# Interface mutations in a minibinder designed against an Escherichia coli EAL domain protein

The target was an EAL domain protein from Escherichia coli.

Target sequence: MDNDFVSADRLMRALSNGEFEPYLQPVVSASDLTVSGAELLVRWHMPAGEIIPPAYFINRVESAGLLLPLTEKILNRAVAGLSEVKAMLPRDFRLAVNVAPDTSECEFTQMCLALAWFWR

Starting binder sequence: MKKKEVDEKDVEELRRAFRELFESGDFSEEGARKYFEKIKEILSGDGDPSKVKFTPKFWINLNGNELSILVENDERSVLLKLKR

The two are predicted to dock like this:
């Protein structure tokens, strides 16, 4: 049932309509219970109100060749938001940007390009 | 139980390659693809690189001047830290 195909066209519209949202999961140091960073996550906010985790769509985004523009948009938005509260964050705060395990060439390449864009 | 050693020369070669990739004004899709294959060669050791799968992990700091890259599989791992 939920294995139904999601078209590349639908994914492109979702991206252009801002339906993919960045989420941050705090990383807390177990030794002193302080926030040391966050993991960057993405959720798909469907127009009907459903929020879809990446396991259901990320491979289809990759197959559609959209992983790079998605990652760039999500990363830029997350960093912009974090930068607004930078004074409240530890100096060594790090943002983890992860891809699925056992990465493909396409996924790895797109992630490197997104990070290189941000790095500059 | 413990992961196998990776040649230190391979680690330094990878670090230099990623520094070039991320610091060049001419960052390219071909360059990123090329280093995907190099990672598989390093993580395979004496094995068949074409059968290697690996998991990358990336961290950035908010100033954008530090990037960490971990690439690993069950047998080997390489951690690269880049600063500018």
């Amino acid at each position: 049932m939920d294995n139904d195909f999601v078209s590349a066209d639908r994914l492109m519209r979702a991206l252009s309509n801002g339906e993919f949202e960045p989420y941050l999961q705090p990383v807390v140091s177990a030794s002193d219970l302080t926030v040391s960073g966050a993991e960057l996550l993405v959720r798909w906010h469907m127009p009907a109100g459903e929020i879809i985790p990446p396991a259901y769509f990320i491979n289809r985004v990759e197959s559609a060749g959209l992983l790079l523009p998605l990652t760039e948009k999500i990363l830029n938005r997350a960093v912009a938001g974090l930068s607004e509260v930078k004074a409240m964050l530890p100096r060594d705060f790090r943002l983890a940007v992860n891809v699925a395990p056992d990465t493909s060439e396409c996924e790895f390449t797109q992630m490197c390009l997104a990070l290189a864009w941000f790095w500059r | 139980m413990k992961k196998k050693e990776v040649d230190e020369k391979d680690v330094e070669e990878l670090r230099r390659a990623f520094r070039e990739l991320f610091e060049s004004g001419d960052f390219s899709e071909e360059g990123a693809r090329k280093y995907f294959e190099k990672i598989k060669e390093i993580l395979s050791g004496d094995g068949d690189p074409s059968k290697v799968k690996f998991t990358p992990k990336f961290w950035i700091n908010l100033n954008g001047n530090e990037l960490s890259i971990l690439v690993e599989n069950d047998e080997r791992s390489v951690l690269l830290k880049l600063k500018r």

All structures and outcomes reported here were computed predictions rather than measurements.

## 1. Positions 29 and 57

The binder was mutated from glutamate 29 to glutamine in helix 2 and lysine 57 to glutamate in strand 1. Glu29 had rested on target Thr109, while Lys57 had grazed target Val97 and Asn98. Through these mutations, predicted affinity fell sharply. No reliable binding arrangement emerged, and the modest original contacts did not explain so large a loss.

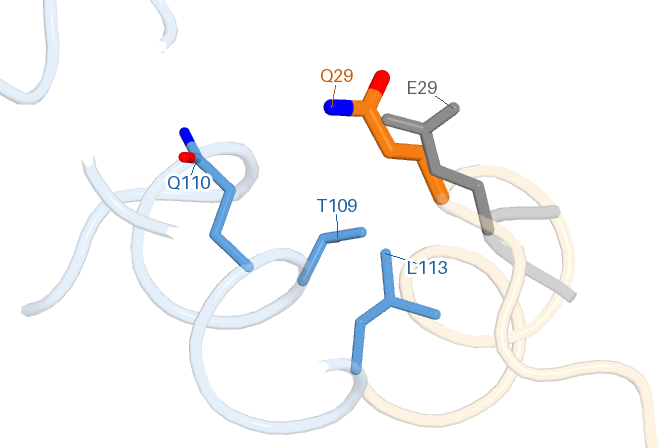
Glutamate 29 to glutamine, overlaid on the earlier pose, with the old side chain gray, the new one orange, and target Thr109, Gln110 and Leu113 blue. Dashes in these pictures mark polar contacts in a single prediction; only those that persist from model to model count as bonds in the text.

## 2. Positions 39, 58 and 61

This design combined isoleucine 39 to glycine, phenylalanine 58 to serine and asparagine 61 to leucine. Ile39 in helix 2 had contacted target Phe108. In strand 1, Phe58 had paired its backbone with target Val97 and lain against target Met111, Cys112 and Leu115, while Asn61 had brushed target Phe93 and Phe118. For predicted binding, the combination was highly detrimental. The binder could not be placed confidently, plausibly because two hydrophobic side chains facing the target helix were gone.

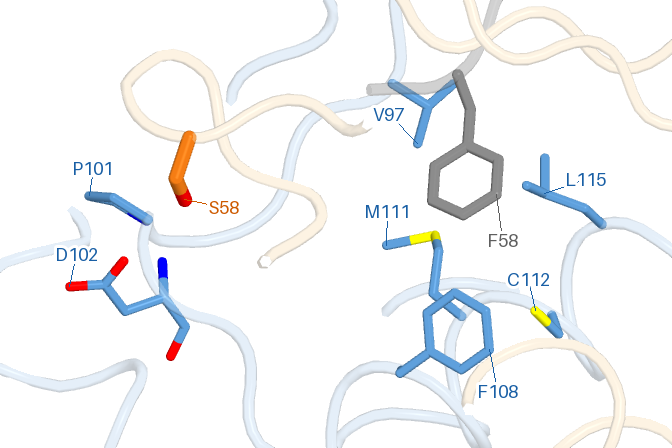
Phenylalanine 58 to serine, overlaid on the earlier pose, with target Val97, Met111, Cys112 and Leu115.

## 3. Positions 32, 54 and 60

The mutations were alanine 32 to serine, phenylalanine 54 to tyrosine and isoleucine 60 to leucine. Ala32 in helix 2 had touched target Thr109. Loop residue Phe54 had contacted target Phe108 and made backbone hydrogen bonds with Asp102 and Thr103, while Ile60 in strand 1 had met target Leu95 and Phe118. Predicted binding was worse than that of the parent sequence. Leu60 retained backbone pairing with target Leu95, but Tyr54 lost its backbone bonds and Ser32 scarcely reached the target. The added hydroxyls may have suited these packing sites poorly.

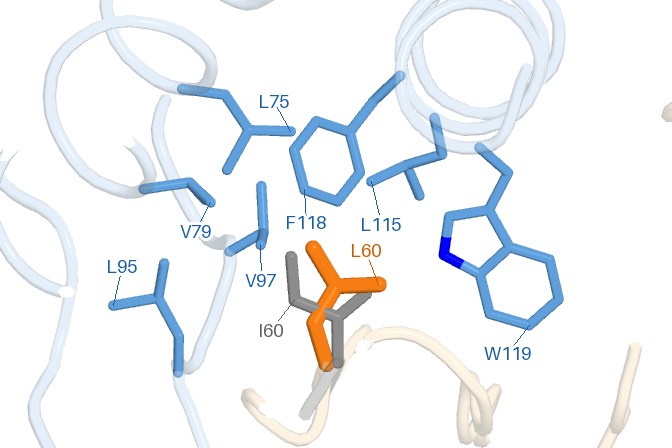
Isoleucine 60 to leucine, with target Leu75, Leu95, Phe118 and Trp119.

## 4. Positions 56, 58 and 82

The changes were proline 56 to asparagine, phenylalanine 58 to tyrosine and leucine 82 to phenylalanine. Pro56 in strand 1 had contacted target Val99, Thr103 and Phe108, Phe58 had faced target Cys112 and Leu115, and binder Leu82 in strand 3 had grazed target Trp119. The predicted effect was a much looser hold. No dependable complex was obtained, perhaps because polar groups were costly to bury against this hydrophobic surface.

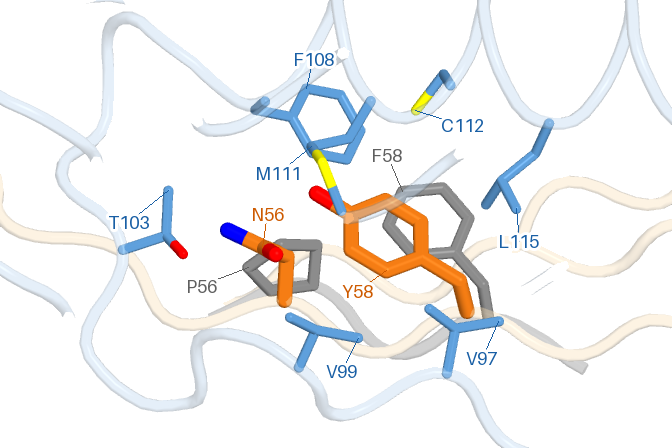
Phenylalanine 58 to tyrosine and proline 56 to asparagine, with target Val99, Phe108, Cys112 and Leu115.

## 5. Positions 36, 61 and 65

This design carried phenylalanine 36 to valine, asparagine 61 to methionine and asparagine 65 to glutamine. Phe36 in helix 2 had covered target Ser104, Glu105 and Phe108, whereas both asparagines had made only glancing contact. With these mutations, the modelled complex seemed more loosely bound. Met61 reached target Asp92 and Arg94, but Val36 no longer met Ser104, and binder Lys40 replaced Arg33 as the salt-bridge partner of target Glu105. Valine may have been too small to replace the ring.

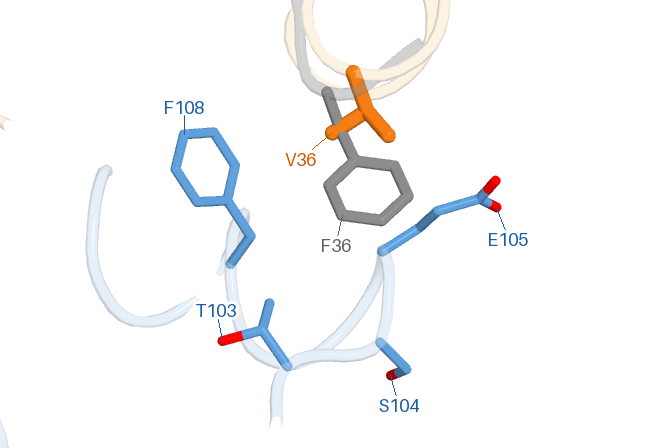
Phenylalanine 36 to valine, with target Ser104, Glu105 and Phe108.

## 6. Positions 29, 36, 58 and 66

Glutamate 29 to glutamine was combined with phenylalanine 36 to tyrosine, phenylalanine 58 to leucine and glutamate 66 to arginine. The first three residues had lined the target helix bearing Phe108, Thr109 and Leu115, while Glu66 in strand 2 had skimmed target Trp119. The variant was predicted to lose much of its affinity. Its placement was uncertain. Loss of the Phe58 ring was one possible cause, inseparable from the other mutations.

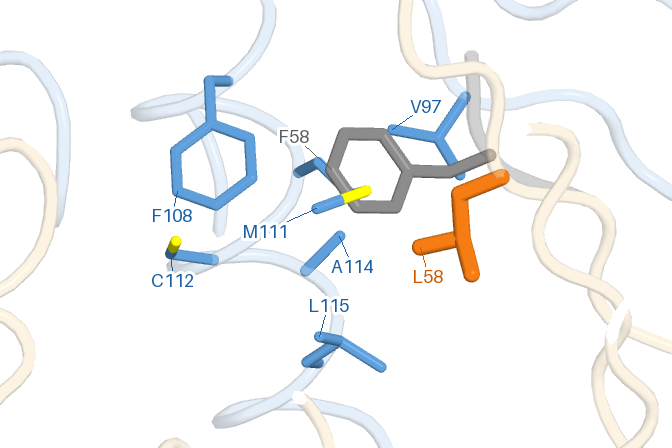
Phenylalanine 58 to leucine, with target Val97, Met111, Cys112 and Leu115.

## 7. Positions 22, 56 and 65

The mutations were phenylalanine 22 to methionine, proline 56 to alanine and asparagine 65 to aspartate. Phe22 in helix 1 had contacted target Leu115, Ala116 and Trp119, Pro56 had met target Val99, Thr103 and Phe108, and Asn65 in strand 2 had grazed Trp119. With the binder so modified, predicted affinity rose, and this design became the parent sequence.

Met22 lay against target Cys112, Leu115 and Ala116, and the Ala56 backbone hydrogen-bonded to target Thr103. Binder Tyr35 and Ile69 also reached target Phe108. A flexible methionine and a backbone NH, which proline lacks, may have allowed a closer fit.

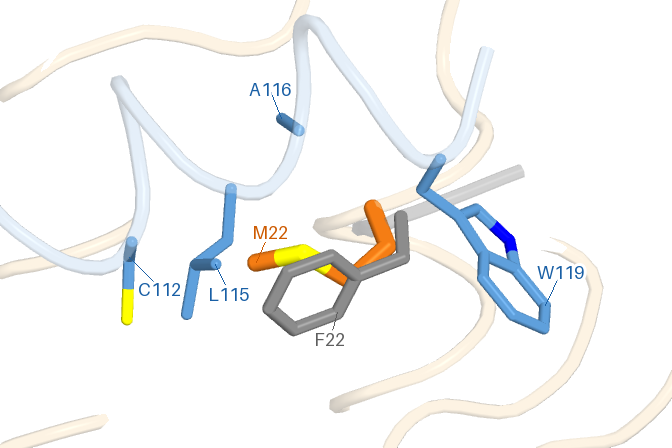
Phenylalanine 22 to methionine, with target Cys112, Leu115, Ala116 and Trp119.

## 8. Positions 27, 33, 61 and 67

This design introduced phenylalanine 27 to lysine, arginine 33 to phenylalanine, asparagine 61 to aspartate and leucine 67 to alanine. Loop residue Phe27 had covered target Leu113 and Ala116, and Arg33 in helix 2 had formed a salt bridge with target Glu105. Asn61 had brushed target Phe93, and Leu67 in strand 2 had contacted target Leu115 and Trp119. The set was strongly detrimental to computed binding. Lys27 reached target Ala116, Trp117 and Arg120, but Phe33 could not form the salt bridge and Ala67 lost Leu115. Poorer charge pairing and reduced hydrophobic bulk may both have contributed.

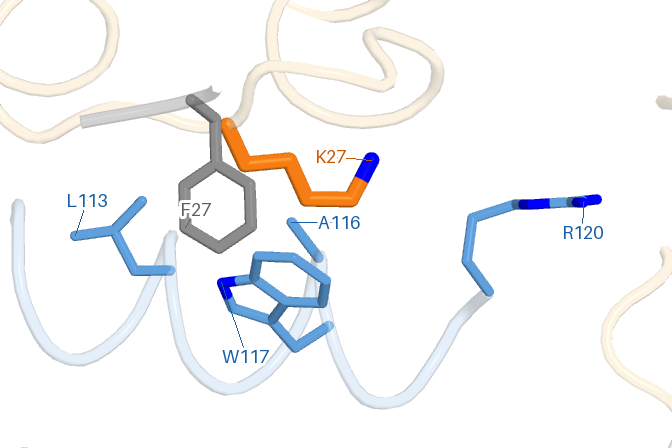
Phenylalanine 27 to lysine, with target Leu113, Ala116, Trp117 and Arg120.

## 9. Positions 26, 28, 59 and 64

The mutations were aspartate 26 to tyrosine, serine 28 to alanine, tryptophan 59 to glutamate and glycine 64 to lysine. Loop residue Asp26 had made no consistent contact, and Ser28 in helix 2 had grazed target Leu113. Trp59 in strand 1 had rested on target Arg94 and Ala96, and loop residue Gly64 had skimmed target Phe118 and Trp119. Predicted binding was better than that of the parent sequence, and all four were carried forward.

Ala28 settled against target Leu113 and Trp117, Glu59 added a salt bridge with target Arg94, and Lys64 hydrogen-bonded with target Phe118 and Trp119. Tyr26 remained unengaged. The gain plausibly reflected better matching of both nonpolar and charged surfaces.

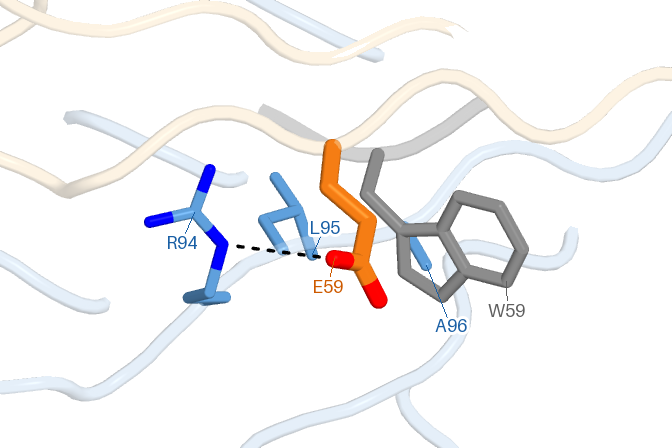
Tryptophan 59 to glutamate, with target Arg94, Leu95 and Ala96.

## 10. Positions 28, 55 and 64

The changes were alanine 28 to threonine, threonine 55 to serine and lysine 64 to glutamate. Ala28 and Lys64 had made the contacts just described, and Thr55 in strand 1 had touched target Pro101. The expected effect was a looser hold. Ser55 kept that contact, but Thr28 lost target Trp117 and Glu64 disengaged. The branched threonine or the charge reversal therefore seemed a likelier cause than the serine.

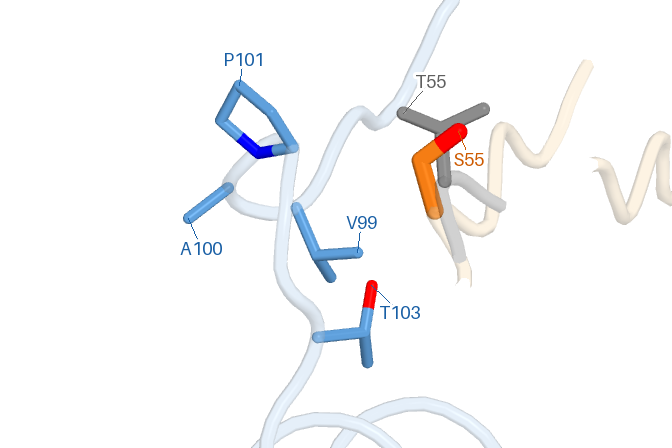
Threonine 55 to serine, with target Val99, Ala100, Pro101 and Thr103.

## 11. Positions 58 and 59

Phenylalanine 58 to arginine was paired with glutamate 59 to glutamine. Phe58 had contacted target Cys112 and Leu115, and Glu59 had paired with target Arg94. With both mutations, the predicted complex seemed far more loosely bound. No convincing arrangement was found, probably because a charge was directed at a hydrophobic site while the neighbouring salt bridge was removed.

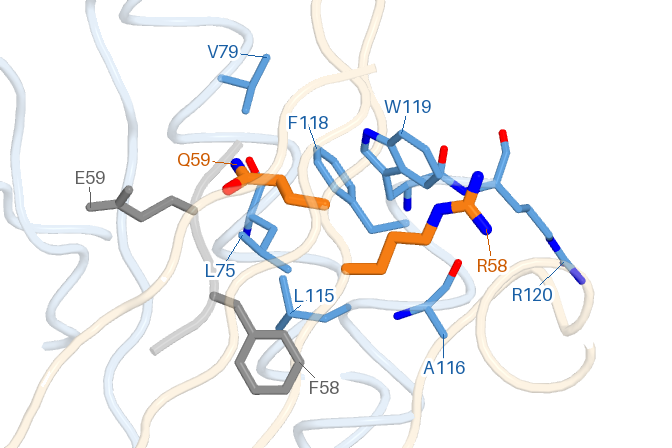
Phenylalanine 58 to arginine and glutamate 59 to glutamine, overlaid on the earlier pose, with target Leu115, Phe118 and Trp119.

## 12. Positions 29, 54 and 83

This design combined glutamate 29 to asparagine, phenylalanine 54 to leucine and lysine 83 to phenylalanine. Phe54 had leaned on target Phe108, while Glu29 and strand 3 residue Lys83 had only brushed target Leu113 and Trp119, respectively. The variant was expected to suffer a large loss of affinity. Leu54 left Phe108 and merely grazed target Ala100 and Pro101, and neither other substitution gained contact. The lost aromatic pairing was a plausible cause.

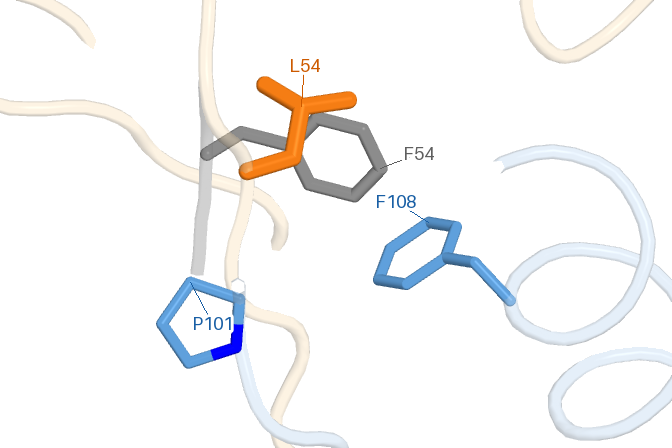
Phenylalanine 54 to leucine, with target Pro101 and Phe108.

## 13. Positions 25, 32, 35 and 66

The mutations were glycine 25 to leucine, alanine 32 to serine, tyrosine 35 to histidine and glutamate 66 to methionine. Loop residue Gly25 had lacked stable contact. In helix 2, Ala32 had met target Thr109 and Leu113, and Tyr35 target Phe108 and Cys112. Glu66 had formed a salt bridge with target Arg94. Through these changes, predicted affinity fell steeply. Leu25 reached target Thr109, Cys112 and Leu113, but Ser32 and His35 disengaged and the salt bridge disappeared. The leucine may have competed with a more polar helix 2 for the same surface.

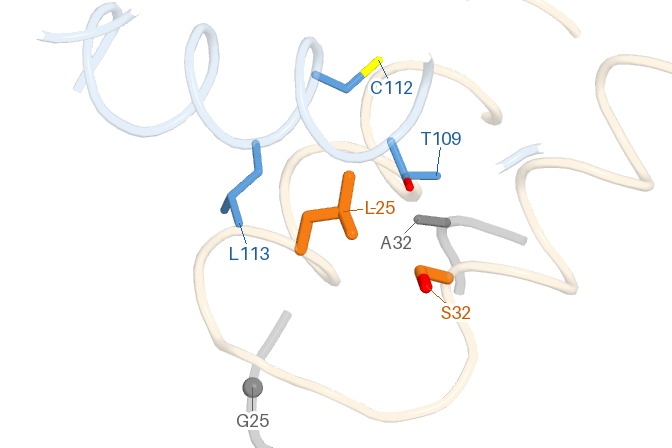
Glycine 25 to leucine and alanine 32 to serine, with the old binder overlaid on the new pose beside target Thr109, Cys112 and Leu113.

## 14. Positions 55 and 82

Threonine 55 to serine was combined with leucine 82 to isoleucine. Thr55 had touched target Pro101, and binder Leu82 had contacted target Trp119. As far as predicted binding went, the pair was beneficial, and it entered the parent sequence.

Both contacts persisted, and Ile82 added a backbone hydrogen bond to Trp119. Binder Asn61 and Lys64 now engaged target Asp92, while Asn63 exchanged its hydrogen bond to target Lys86 for one to the Arg91 backbone. Because Ser55 had also appeared in design 10, the strand-favoring isoleucine was an attractive explanation, although it was never tested alone.

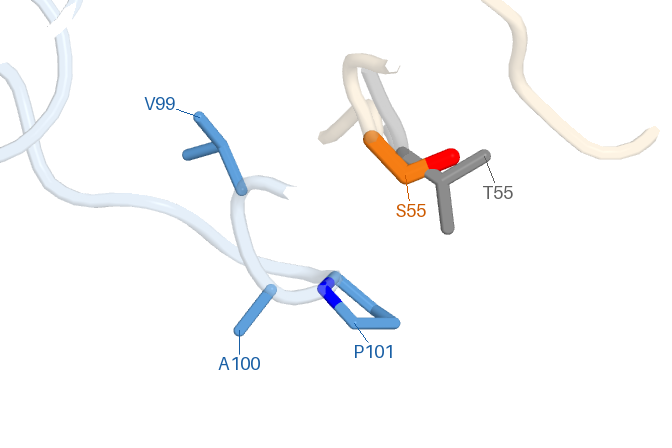
Threonine 55 to serine, with target Val99, Ala100 and Pro101.

## 15. Positions 36 and 67

This design carried phenylalanine 36 to threonine and leucine 67 to methionine. Phe36 had covered target Ser104, Glu105 and Phe108, and Leu67 had touched target Trp119. Modelled binding was worse than that of the parent sequence. Met67 kept its contact, while Thr36 hydrogen-bonded to target Thr109 but lost Ser104. Binder Ala32, Arg33 and Tyr35 also lost contacts, suggesting that the ring had helped seat helix 2.

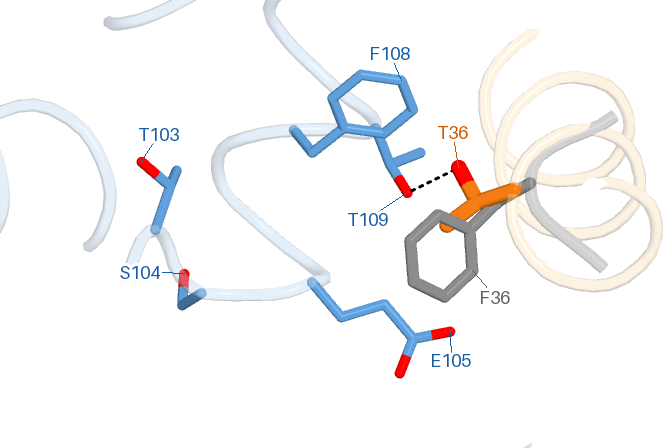
Phenylalanine 36 to threonine, with target Ser104, Glu105, Phe108 and Thr109.

## 16. Positions 58 and 64

The changes were phenylalanine 58 to leucine and lysine 64 to arginine. Phe58 had contacted target Val99, Cys112 and Leu115, and Lys64 had formed a salt bridge with target Asp92. The computed hold on the target became much looser. Leu58 retained backbone pairing with target Val97 but packed only against Leu115, and Arg64 left Asp92 for target Phe118. Leucine probably underfilled the site, though the lost salt bridge may also have mattered.

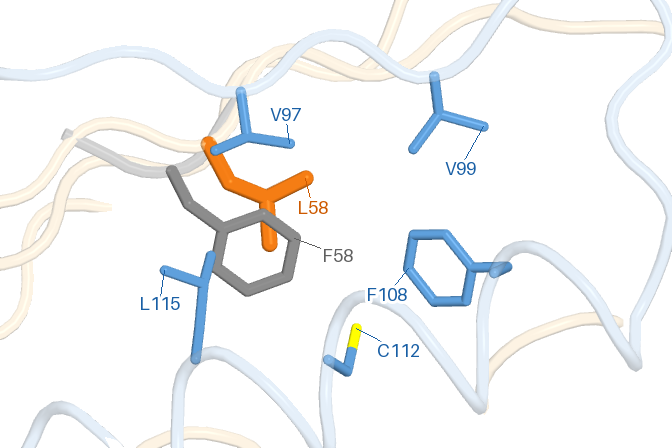
Phenylalanine 58 to leucine, with target Val97, Val99, Cys112 and Leu115.

## 17. Positions 54 and 61

Phenylalanine 54 to isoleucine was paired with asparagine 61 to tyrosine. Phe54 had rested on target Phe108, and Asn61 had hydrogen-bonded to target Asp92. The variant was predicted to lose affinity by a wide margin. Ile54 kept Phe108 and gained backbone bonds with target Asp102 and Thr103, so its contacts did not explain the result. Tyr61 traded its hydrogen bond for packing against target Arg94, and binder Leu21 and Ser24 lost bonds to target Trp117, possibly reflecting a wider shift.

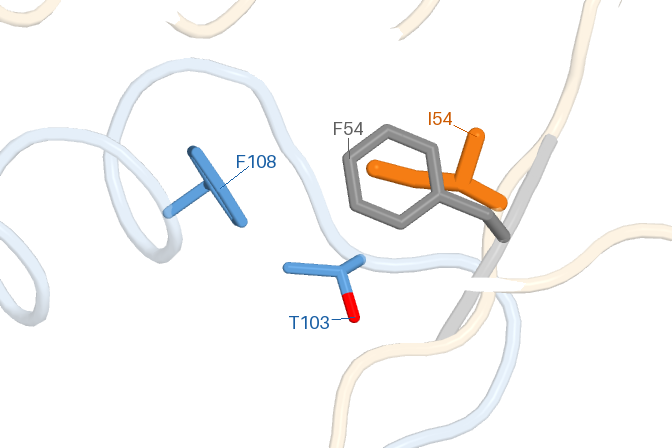
Phenylalanine 54 to isoleucine, with target Thr103 and Phe108.

## Final sequence and target preferences

Design 14 was the best overall, with predicted binding far better than that of the start. It retained Met22, Ala56 and Asp65 from design 7, Tyr26, Ala28, Glu59 and Lys64 from design 9, and its own Ser55 and Ile82.

Final binder sequence: MKKKEVDEKDVEELRRAFRELMESGYFAEEGARKYFEKIKEILSGDGDPSKVKFSAKFEINLNKDELSILVENDERSVLLKIKR

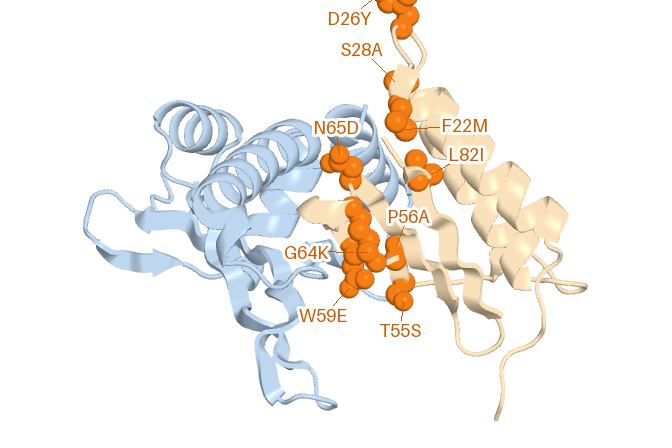
The final complex, with the target pale blue, the binder pale orange and side chains differing from the start as orange spheres.

The predictions favored a binder strand whose Ala56, Phe58 and Ile60 paired through the backbone with target Val99, Val97 and Leu95. They favored phenylalanine at binder position 58, against target Cys112 and Leu115, and aromatic rings from binder Tyr35, Phe36 and Phe54 around target Phe108. Small nonpolar residues at binder positions 28 and 32 suited target Leu113, while hydrophobic Met22, Leu67 and Ile82 met target Trp119. Near target Asp92 and Arg94, the preferred binder residues were polar or charged: Glu59, Asn61 and Lys64.

The predictions disfavored every design that replaced binder Phe36, Phe54 or Phe58, even with tyrosine, as well as those that replaced Asn61 or introduced a hydroxyl at position 28 or 32. Because mutations always came in groups, these preferences remained inferences, with retention of Phe58 the most consistently supported.